# Fitting a nanobody to a helical site of mixed polarity

The chemical problem here is that greasy and polar groups sit side by side. The site is mostly helical, with methionine, alanine and leucine scattered among glutamines, lysines and acids. A binder has to cover the nonpolar surface without stranding charges that would otherwise be comfortable in water.

The target is a bacterial heme-degrading domain-containing protein, possibly just one domain of it: MDAQVDMLLAQESKLQFSSFSFEDGVSVGLDLLDRARLDKLPVVVDVFAYGQQLFHAALPRSQADNGEWVARKRRTVLRFSHSSLYMGTYCKSIGMELDQKYYLPPCTYASQGGGFPILLRDGGVIGVVTVSGLAEEDDHALVVAALEAHLTKQQ

The starting binder is a nanobody (VHH): QVQLVEYGGGSVQAGGYLRLSCVASGSTDSIQWMGWYRQAPGKERELVASIFSNGITYYADSVKGRFTISRDNAKNTVYLQMNSLKPEDTAVYYCAAVLSYGLRKSYWGQGTQVTVSS

Predicted complex (target, then binder):
Amino acid sequence: MDAQVDMLLAQESKLQFSSFSFEDGVSVGLDLLDRARLDKLPVVVDVFAYGQQLFHAALPRSQADNGEWVARKRRTVLRFSHSSLYMGTYCKSIGMELDQKYYLPPCTYASQGGGFPILLRDGGVIGVVTVSGLAEEDDHALVVAALEAHLTKQQ
Amino acid sequence: QVQLVEYGGGSVQAGGYLRLSCVASGSTDSIQWMGWYRQAPGKERELVASIFSNGITYYADSVKGRFTISRDNAKNTVYLQMNSLKPEDTAVYYCAAVLSYGLRKSYWGQGTQVTVSS
Repeated sequence: MDAQVDMLLAQESKLQFSSFSFEDGVSVGLDLLDRARLDKLPVVVDVFAYGQQLFHAALPRSQADNGEWVARKRRTVLRFSHSSLYMGTYCKSIGMELDQKYYLPPCTYASQGGGFPILLRDGGVIGVVTVSGLAEEDDHALVVAALEAHLTKQQ
Repeated sequence: QVQLVEYGGGSVQAGGYLRLSCVASGSTDSIQWMGWYRQAPGKERELVASIFSNGITYYADSVKGRFTISRDNAKNTVYLQMNSLKPEDTAVYYCAAVLSYGLRKSYWGQGTQVTVSS
């Protein structure tokens, strides 16, 4: 039994907002940017909500390919309503690849961490916060840290 | 590497209480999340309660209001206070941990038996 799957579901349960405005999206993006700049991380940061990109920044030493990874992680989150790390971890726990289990076209979706749903307590998934440029668990952790901080501030 | 050891299991009458502890050793600074699971004979292991390193908790519906999870960071120990115990709570209870960085493995204790007689 892999407790990481259970941990990731618990994380989604706790990181839910009563409301999430365009300003919240920009604020989360700015917090991620500040965190990444402090540690000189070569990442791309993206906040997408309500059908559009609310924030996007590419830091020094990130690459255009990181932007493609952002898009793949976002598609996974929007399609499955779970973080991209959860989807990869779950599929691995049952011995399958994401593309294989769900009949997905190759190179379109990501099973790597770094995309996390913006969840409304009463409304479901309305967007995605995404980081690309580090190891998948580190991309995921950075996104979660920013969402946790924002949720604490909003309450 | 993290090692987990459970303490506090035993036998108790329905309506009673027990307090389980899970002591973590090794690379404990990287622990992000700890959970208590239980497994009754012939049943699947289920998550009962969990706690993140920042103190955020989760409880299964079957134990809400009766069980409380807490953490003592100075002792690297997580507790499960189990009140108003029922025969249905009879199981082997396991502690688990998930780490933060670069680690994709979960760690498990060996389990401690809890028996609740009617």

Numbering runs sequentially along each chain, without an antibody scheme. All structures and binding effects here are predictions, and none is a measurement. Each trial edits the binder and is compared with the working design, meaning the best one so far.

## CDR2 and CDR1 along the target's first helix

The first trial is p.Thr57Trp in CDR2, where the threonine hydrogen-bonds through its backbone to target Lys14. Against the target, the variant is predicted to perform on par with the working design, so it is not kept. The tryptophan only grazes Lys14, and binder Trp108 loses contact with target Ala3. The extra ring apparently finds little to cover.

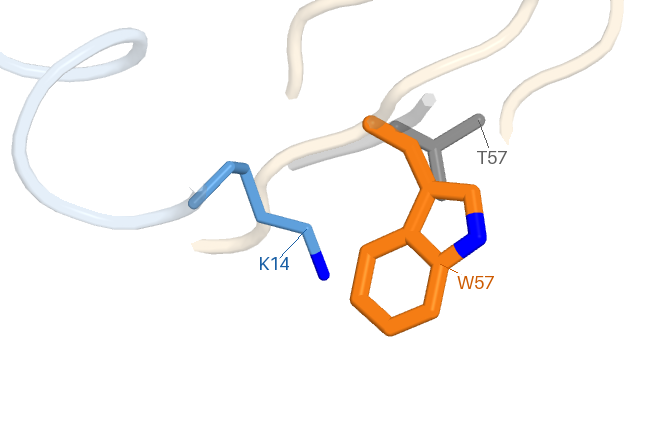
The p.Thr57Trp edit beside target Lys14, with the old side chain in gray, the new one in orange and target residues in blue. Each close-up shows one of several predicted models, with close polar atoms joined by dashes; the text counts only contacts that most of the models share.

Next is p.Trp33Met in CDR1, replacing a ring that rests against target Asp6 and Met7. Modelled binding suffers badly, and the variant cannot be placed reliably on the target. Methionine is hydrophobic too, but probably cannot supply the broad, rigid face of an indole.

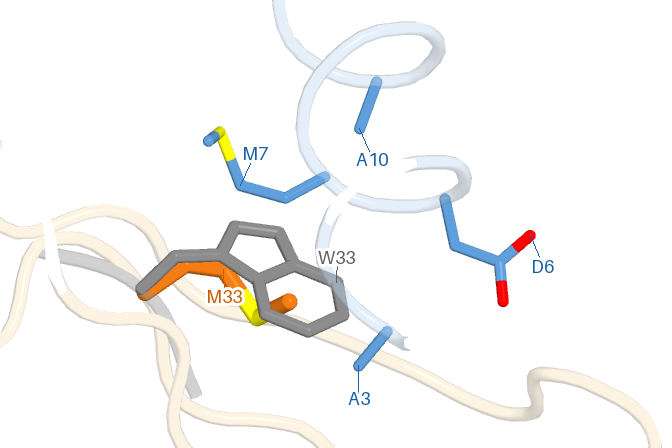
The p.Trp33Met variant overlaid on the earlier pose, near target Ala3, Asp6, Met7 and Ala10.

The p.Trp33Ile edit puts a branched side chain at that same contact with target Asp6 and Met7. It is likely a far poorer binder than the working design, again without a dependable pose. Hydrophobicity alone seems insufficient, and Trp33 stays.

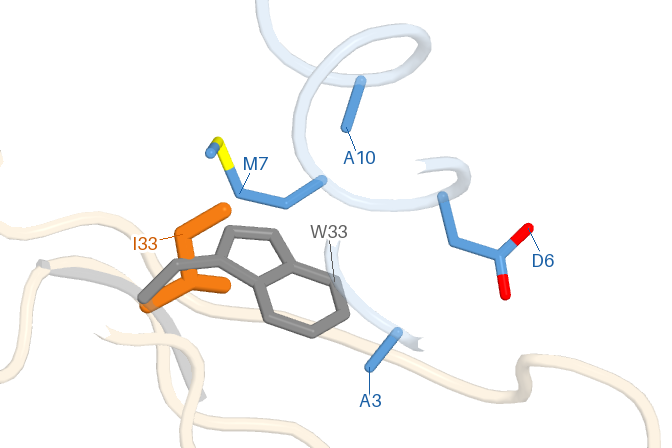
The p.Trp33Ile variant overlaid on the earlier pose, with target Ala3, Asp6, Met7 and Ala10.

## CDR3 at the target's N terminus

Binder Ser106 sits against target Ala3, and p.Ser106Trp greatly enlarges it. The variant is predicted to perform far worse than the working design. No trustworthy pose emerges, but a reasonable inference is that the start of the helix leaves too little room for the ring.

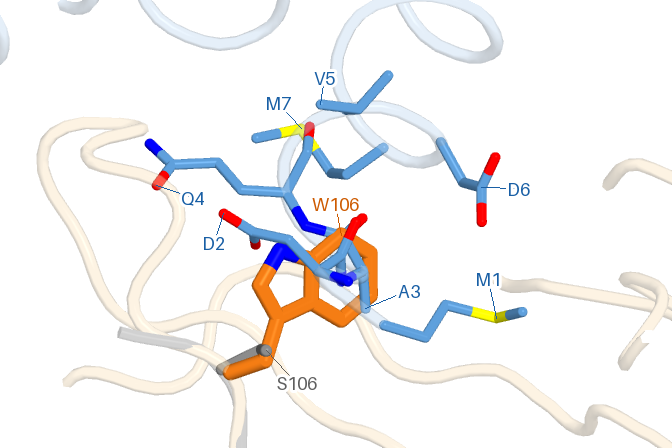
The p.Ser106Trp variant overlaid on the earlier pose, alongside target Met1 through Met7.

With p.Ser106Ala, the same neighbor of target Ala3 simply loses its hydroxyl. This is computed to hurt binding, and the placement is again uncertain. Crowding cannot be blamed, so the position may need polarity as well as modest size. Serine remains.

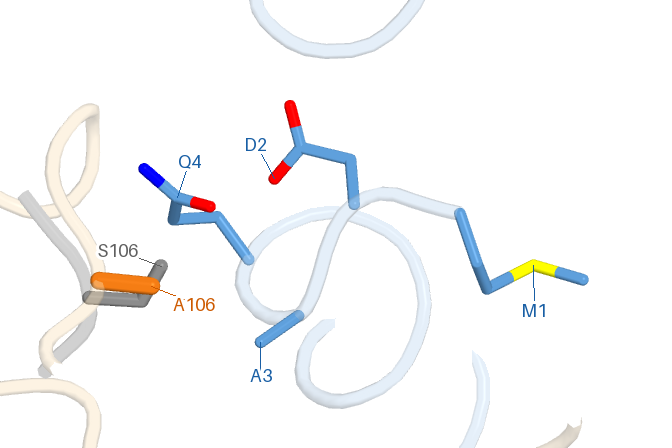
The p.Ser106Ala edit near target Met1, Asp2, Ala3 and Gln4.

## The surface around target Met7

In CDR2, p.Phe52Thr replaces a ring lying across target Met7, Ala10 and Gln11. The result is likely a poorer binder than the working design, with no well-defined pose. Threonine is presumably too short to bridge successive helical turns, so the phenylalanine stays.

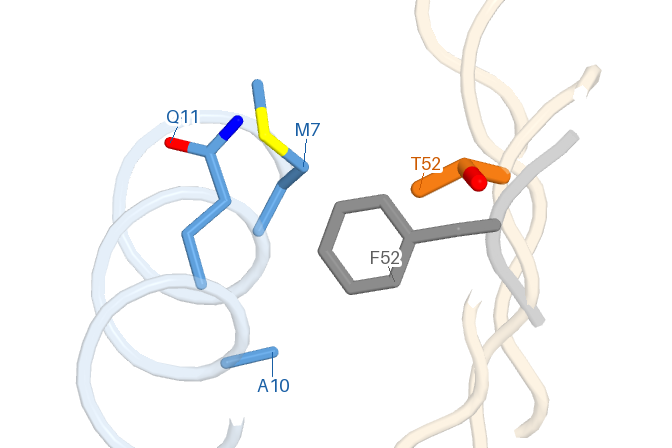
The p.Phe52Thr edit facing target Met7, Ala10 and Gln11.

Back in CDR1, p.Gln32Tyr changes a residue that leans on target Met7. Against the target, this variant is predicted to perform far better and becomes the working design. Tyr32 keeps the Met7 contact and adds a hydrogen bond to target Gln11. Binder Leu103 also gains contacts with target Met7 and Leu85, plus a backbone hydrogen bond to target Glu137. Tyrosine plausibly suits this boundary by offering a ring to the methionine and a hydroxyl to the amide, and it may help seat CDR3.

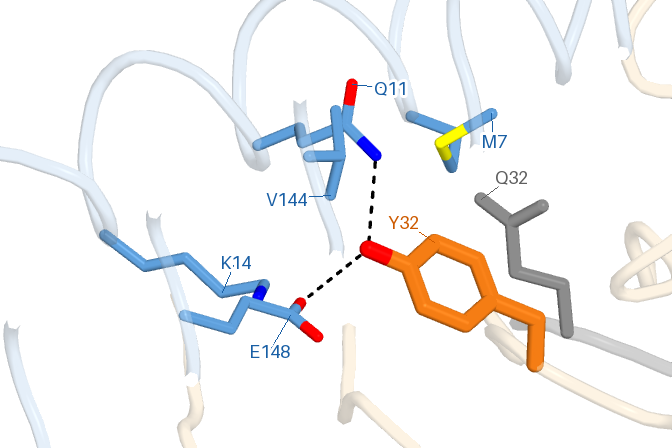
The p.Gln32Tyr edit among target Met7, Gln11, Lys14, Val144 and Glu148.

Binder Trp33 now touches target Ala3, Asp6 and Met7, and p.Trp33Lys puts a positive charge there. Predicted binding drops sharply, leaving no reliable pose. Whatever attraction Asp6 offers, it does not appear to replace the ring's packing. As with methionine and isoleucine, the edit is discarded.

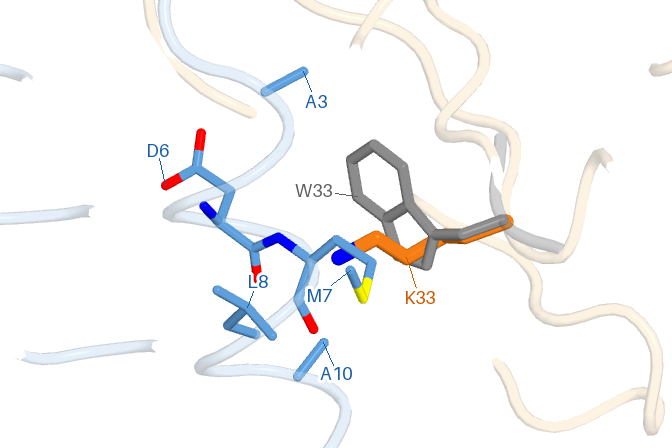
The p.Trp33Lys variant overlaid on the earlier pose, near target Ala3, Asp6, Met7, Leu8 and Ala10.

The p.Leu103Thr edit shortens the CDR3 residue that contacts target Met7 and Leu85 and bonds through its backbone to Glu137. It is likely a poorer binder and is set aside. Thr103 makes only a backbone hydrogen bond to target Gln4. Binder Gly102 loses its bond to target Glu137, and binder Trp33 and Tyr37 lose target Ala3. New contacts, from binder Tyr101 to target Ala141 and Val144 and from binder Tyr32 to target Lys14, do not compensate. Leucine's nonpolar reach probably helps anchor the loop.

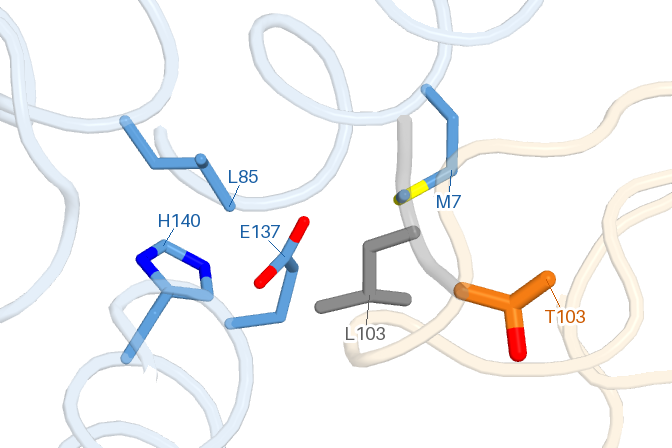
The p.Leu103Thr edit with target Met7, Leu85, Glu137 and His140.

## Both ends of the helix, from Gln4 to Lys14

Binder Asn54 in CDR2 just brushes target Lys14, and p.Asn54Gln lengthens it by a methylene. The variant is predicted to perform worse than the working design and is dropped. Glutamine also only brushes the lysine, so the contacts do not explain the loss.

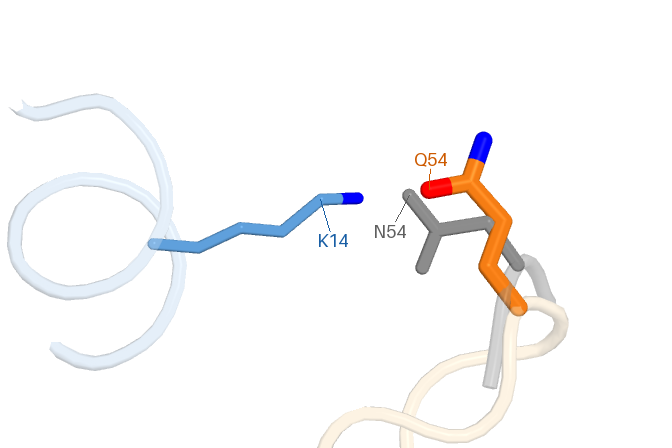
The p.Asn54Gln edit near target Lys14.

For p.Ser106Arg, the outgoing serine touches target Ala3 and now also hydrogen-bonds to Gln4. Modelled binding is hurt severely, and no credible pose is found. Arginine is polar, but like tryptophan it is probably too large here. Serine stays.

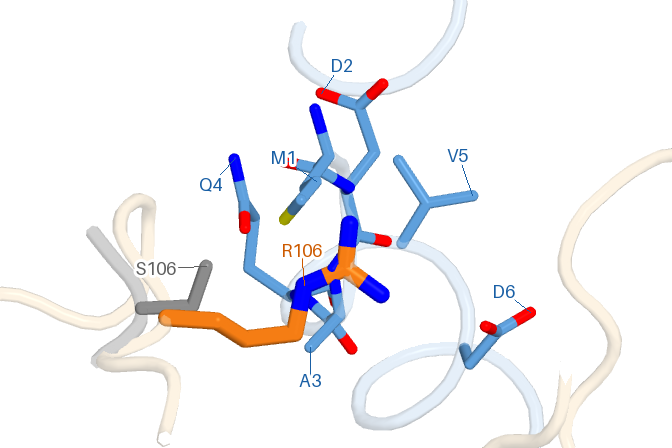
The p.Ser106Arg variant overlaid on the earlier pose, beside target Met1 through Asp6.

Next door, p.Lys105Leu replaces a CDR3 lysine that has only a glancing contact with target Gln4. This is likely a poorer binder, so it is not carried forward. Leucine is just as marginal a contact, yet the surroundings shift much as they do with p.Leu103Thr. Binder Gly102 releases target Glu137, and binder Trp33 and Tyr37 release target Ala3, while binder Tyr101 and Tyr32 gain the same alternative partners. The lysine may matter indirectly, through the loop's conformation.

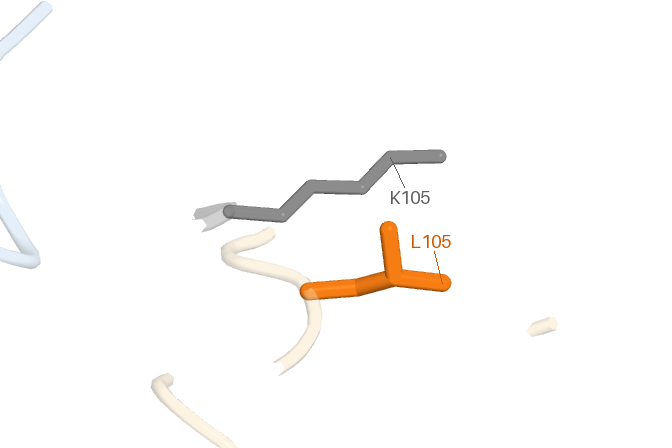
The p.Lys105Leu edit, with no target residue near enough to be drawn.

The p.Tyr32Ile edit swaps out the tyrosine that covers target Met7 and hydrogen-bonds to Gln11. Against the target, it is predicted to perform far worse, and tyrosine is retained. Isoleucine still touches Met7 but cannot make the hydrogen bond. CDR3 also loses the links from Gly102 to target Glu137, Leu103 to target Met7 and Ser106 to target Gln4. Merely touching the methionine seems insufficient to support the neighboring loop.

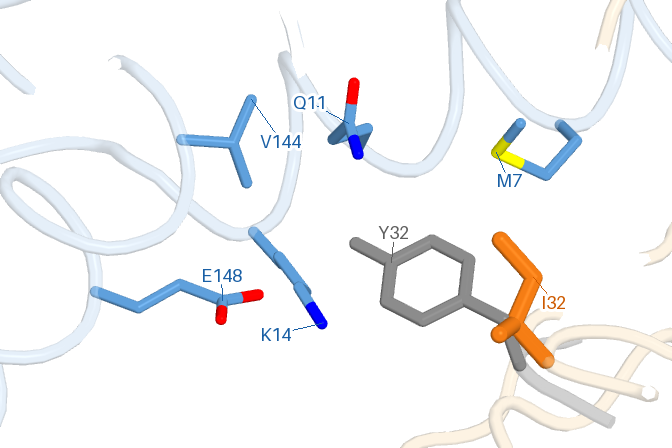
The p.Tyr32Ile edit among target Met7, Gln11, Lys14, Val144 and Glu148.

With p.Asn54Asp, the asparagine that skims target Lys14 becomes an acid of nearly the same shape. The edit is computed to help binding and joins Tyr32 in the working design. Asp54 forms a salt bridge with Lys14, which apparently outweighs the like charge of nearby target Glu148. Given the glutamine result, this position seems to reward charge rather than extra length.

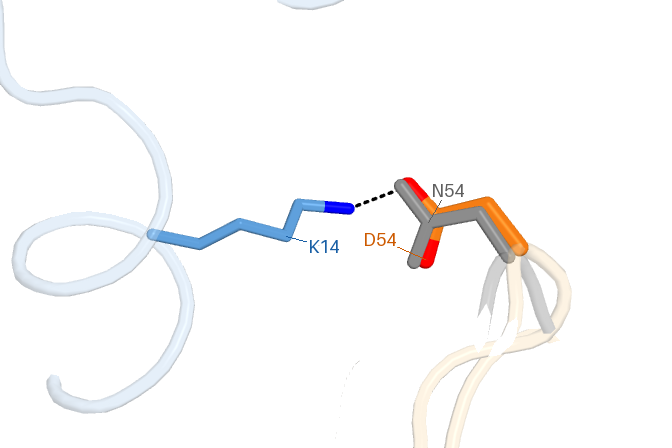
The p.Asn54Asp edit beside target Lys14.

Binder Ser106, hydrogen-bonded to target Gln4, is next changed by p.Ser106Asn. The variant is likely on par with the working design, which keeps serine. Asparagine hydrogen-bonds to target Asp2 and touches Ala3. Binder Leu103 gives up target Leu85 and moves its backbone bond from target Glu137 to Gln4. Binder Gly102 also loses Glu137, while binder Arg104 gains a salt bridge to it. These exchanges seem to balance, consistent with position 106 accepting compact polar residues.

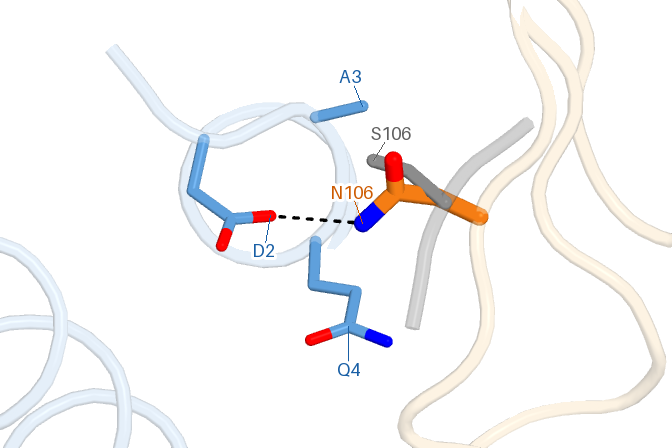
The p.Ser106Asn edit near target Asp2, Ala3 and Gln4.

The p.Tyr32Ser edit keeps a hydroxyl but removes the ring, where tyrosine now contacts target Met7 and hydrogen-bonds to Gln11 and Glu148. It is predicted to perform worse and is not adopted. Serine makes no lasting target contact. Binder Gly102 and Leu103 lose their bonds to target Glu137, and Leu103 loses target Leu85, although binder Tyr101 picks up target Ala141. The ring probably both packs and carries the hydroxyl to its partners. The contacts leave unclear why isoleucine costs more than serine.

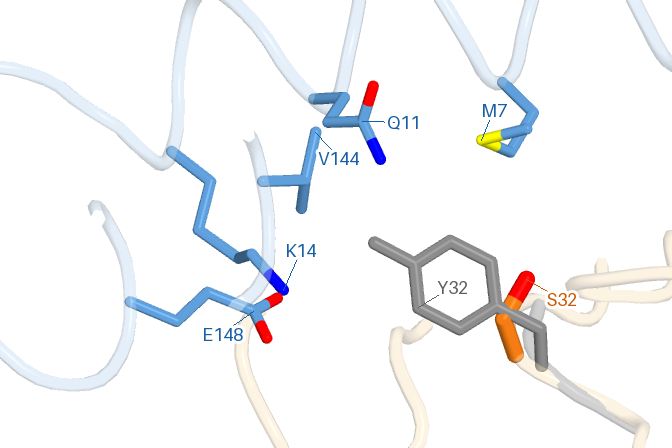
The p.Tyr32Ser edit with target Met7, Gln11, Lys14, Val144 and Glu148.

## The outer rims of CDR2 and CDR3

In CDR2, p.Tyr58Phe removes the hydroxyl from a residue with no persistent target contact. Modelled binding improves, and the edit enters the working design. Phe58 settles against target Ala10, Ser13 and Lys14. A plausible reason is that the ring can now approach the helix without burying a hydroxyl that lacks a partner.

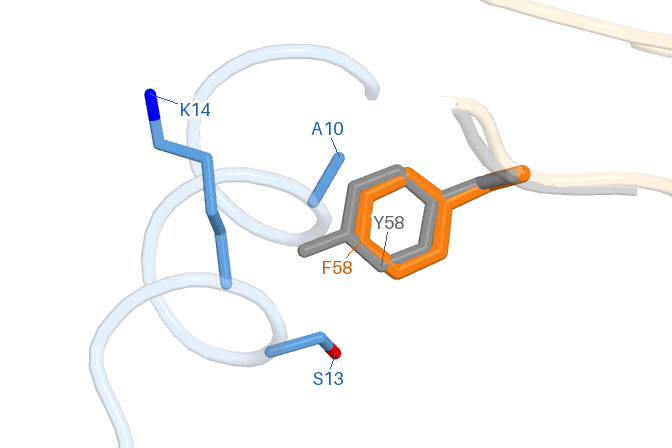
The p.Tyr58Phe edit facing target Ala10, Ser13 and Lys14.

The p.Arg104Asn edit changes a well-connected CDR3 residue. The arginine lies against target Leu85, Gly88 and Thr89, forms a salt bridge with Glu136 and hydrogen-bonds to the backbone of Ser111, while its own backbone bonds to target Gln4 and Glu137. The variant is likely on par with the working design, so arginine stays. Asparagine keeps only the backbone bond to Gln4. Binder Trp33, Gly102 and Leu103 also lose target Ala3, Glu137 and Leu85, respectively. The contacts do not explain the tie, though desolvating and immobilizing an arginine may cost about what it earns.

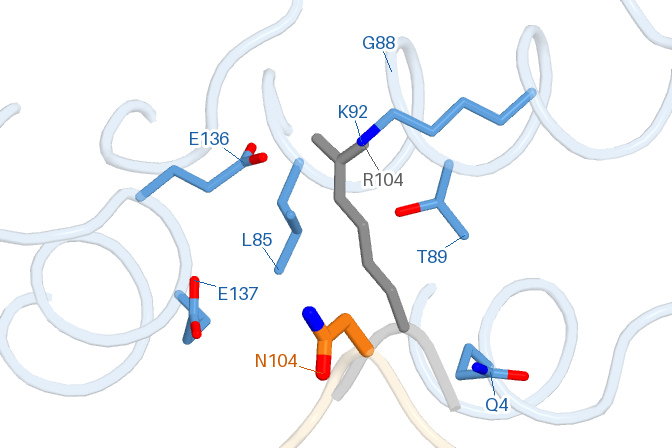
The p.Arg104Asn edit among target Gln4, Leu85, Gly88, Thr89, Lys92, Glu136 and Glu137.

## What this target wants from a binder

The best design overall combines p.Gln32Tyr, p.Asn54Asp and p.Tyr58Phe. It is predicted to bind far better than the start, with a confidently modelled interface.

Its sequence is: QVQLVEYGGGSVQAGGYLRLSCVASGSTDSIYWMGWYRQAPGKERELVASIFSDGITFYADSVKGRFTISRDNAKNTVYLQMNSLKPEDTAVYYCAAVLSYGLRKSYWGQGTQVTVSS

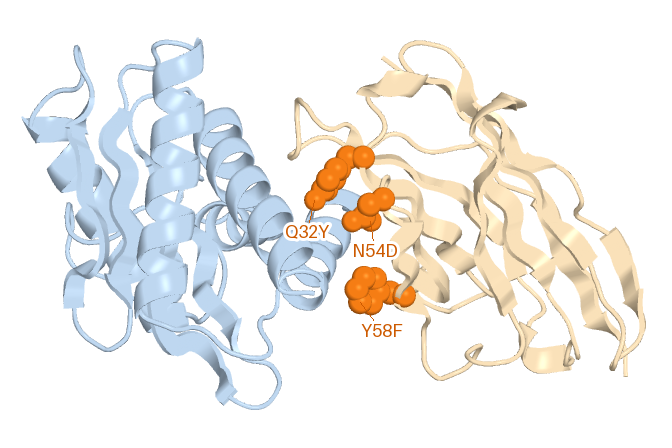
The whole final complex, with the target in pale blue, the binder in pale orange and the side chains that differ from the start as orange spheres.

The predictions favor aromatic coverage of the target's first helix. Binder Trp33 and Phe52 lie against target Met7, and Tyr32 joins them while reaching target Gln11 and Glu148 with its hydroxyl. Binder Leu103 supplies the nonpolar link from target Met7 to Leu85. Binder Tyr37, Val98 and Trp108 also contact the helix, but are untested.

Near target Lys14, the models prefer a short acid at binder position 54 and phenylalanine over tyrosine at 58. At the helix's other end, they favor a compact polar residue at binder position 106, either serine or asparagine.

The predictions argue against replacing the rings at binder positions 32, 33 and 52 with nonaromatic side chains, shortening Leu103, or putting a bulky residue or alanine at 106. They also disfavor glutamine at 54 and leucine at 105, despite those positions' faint contacts, while tryptophan at 57 brings no expected gain. Contacts alone are an unreliable guide here, since the well-connected Arg104 can become asparagine with little predicted change.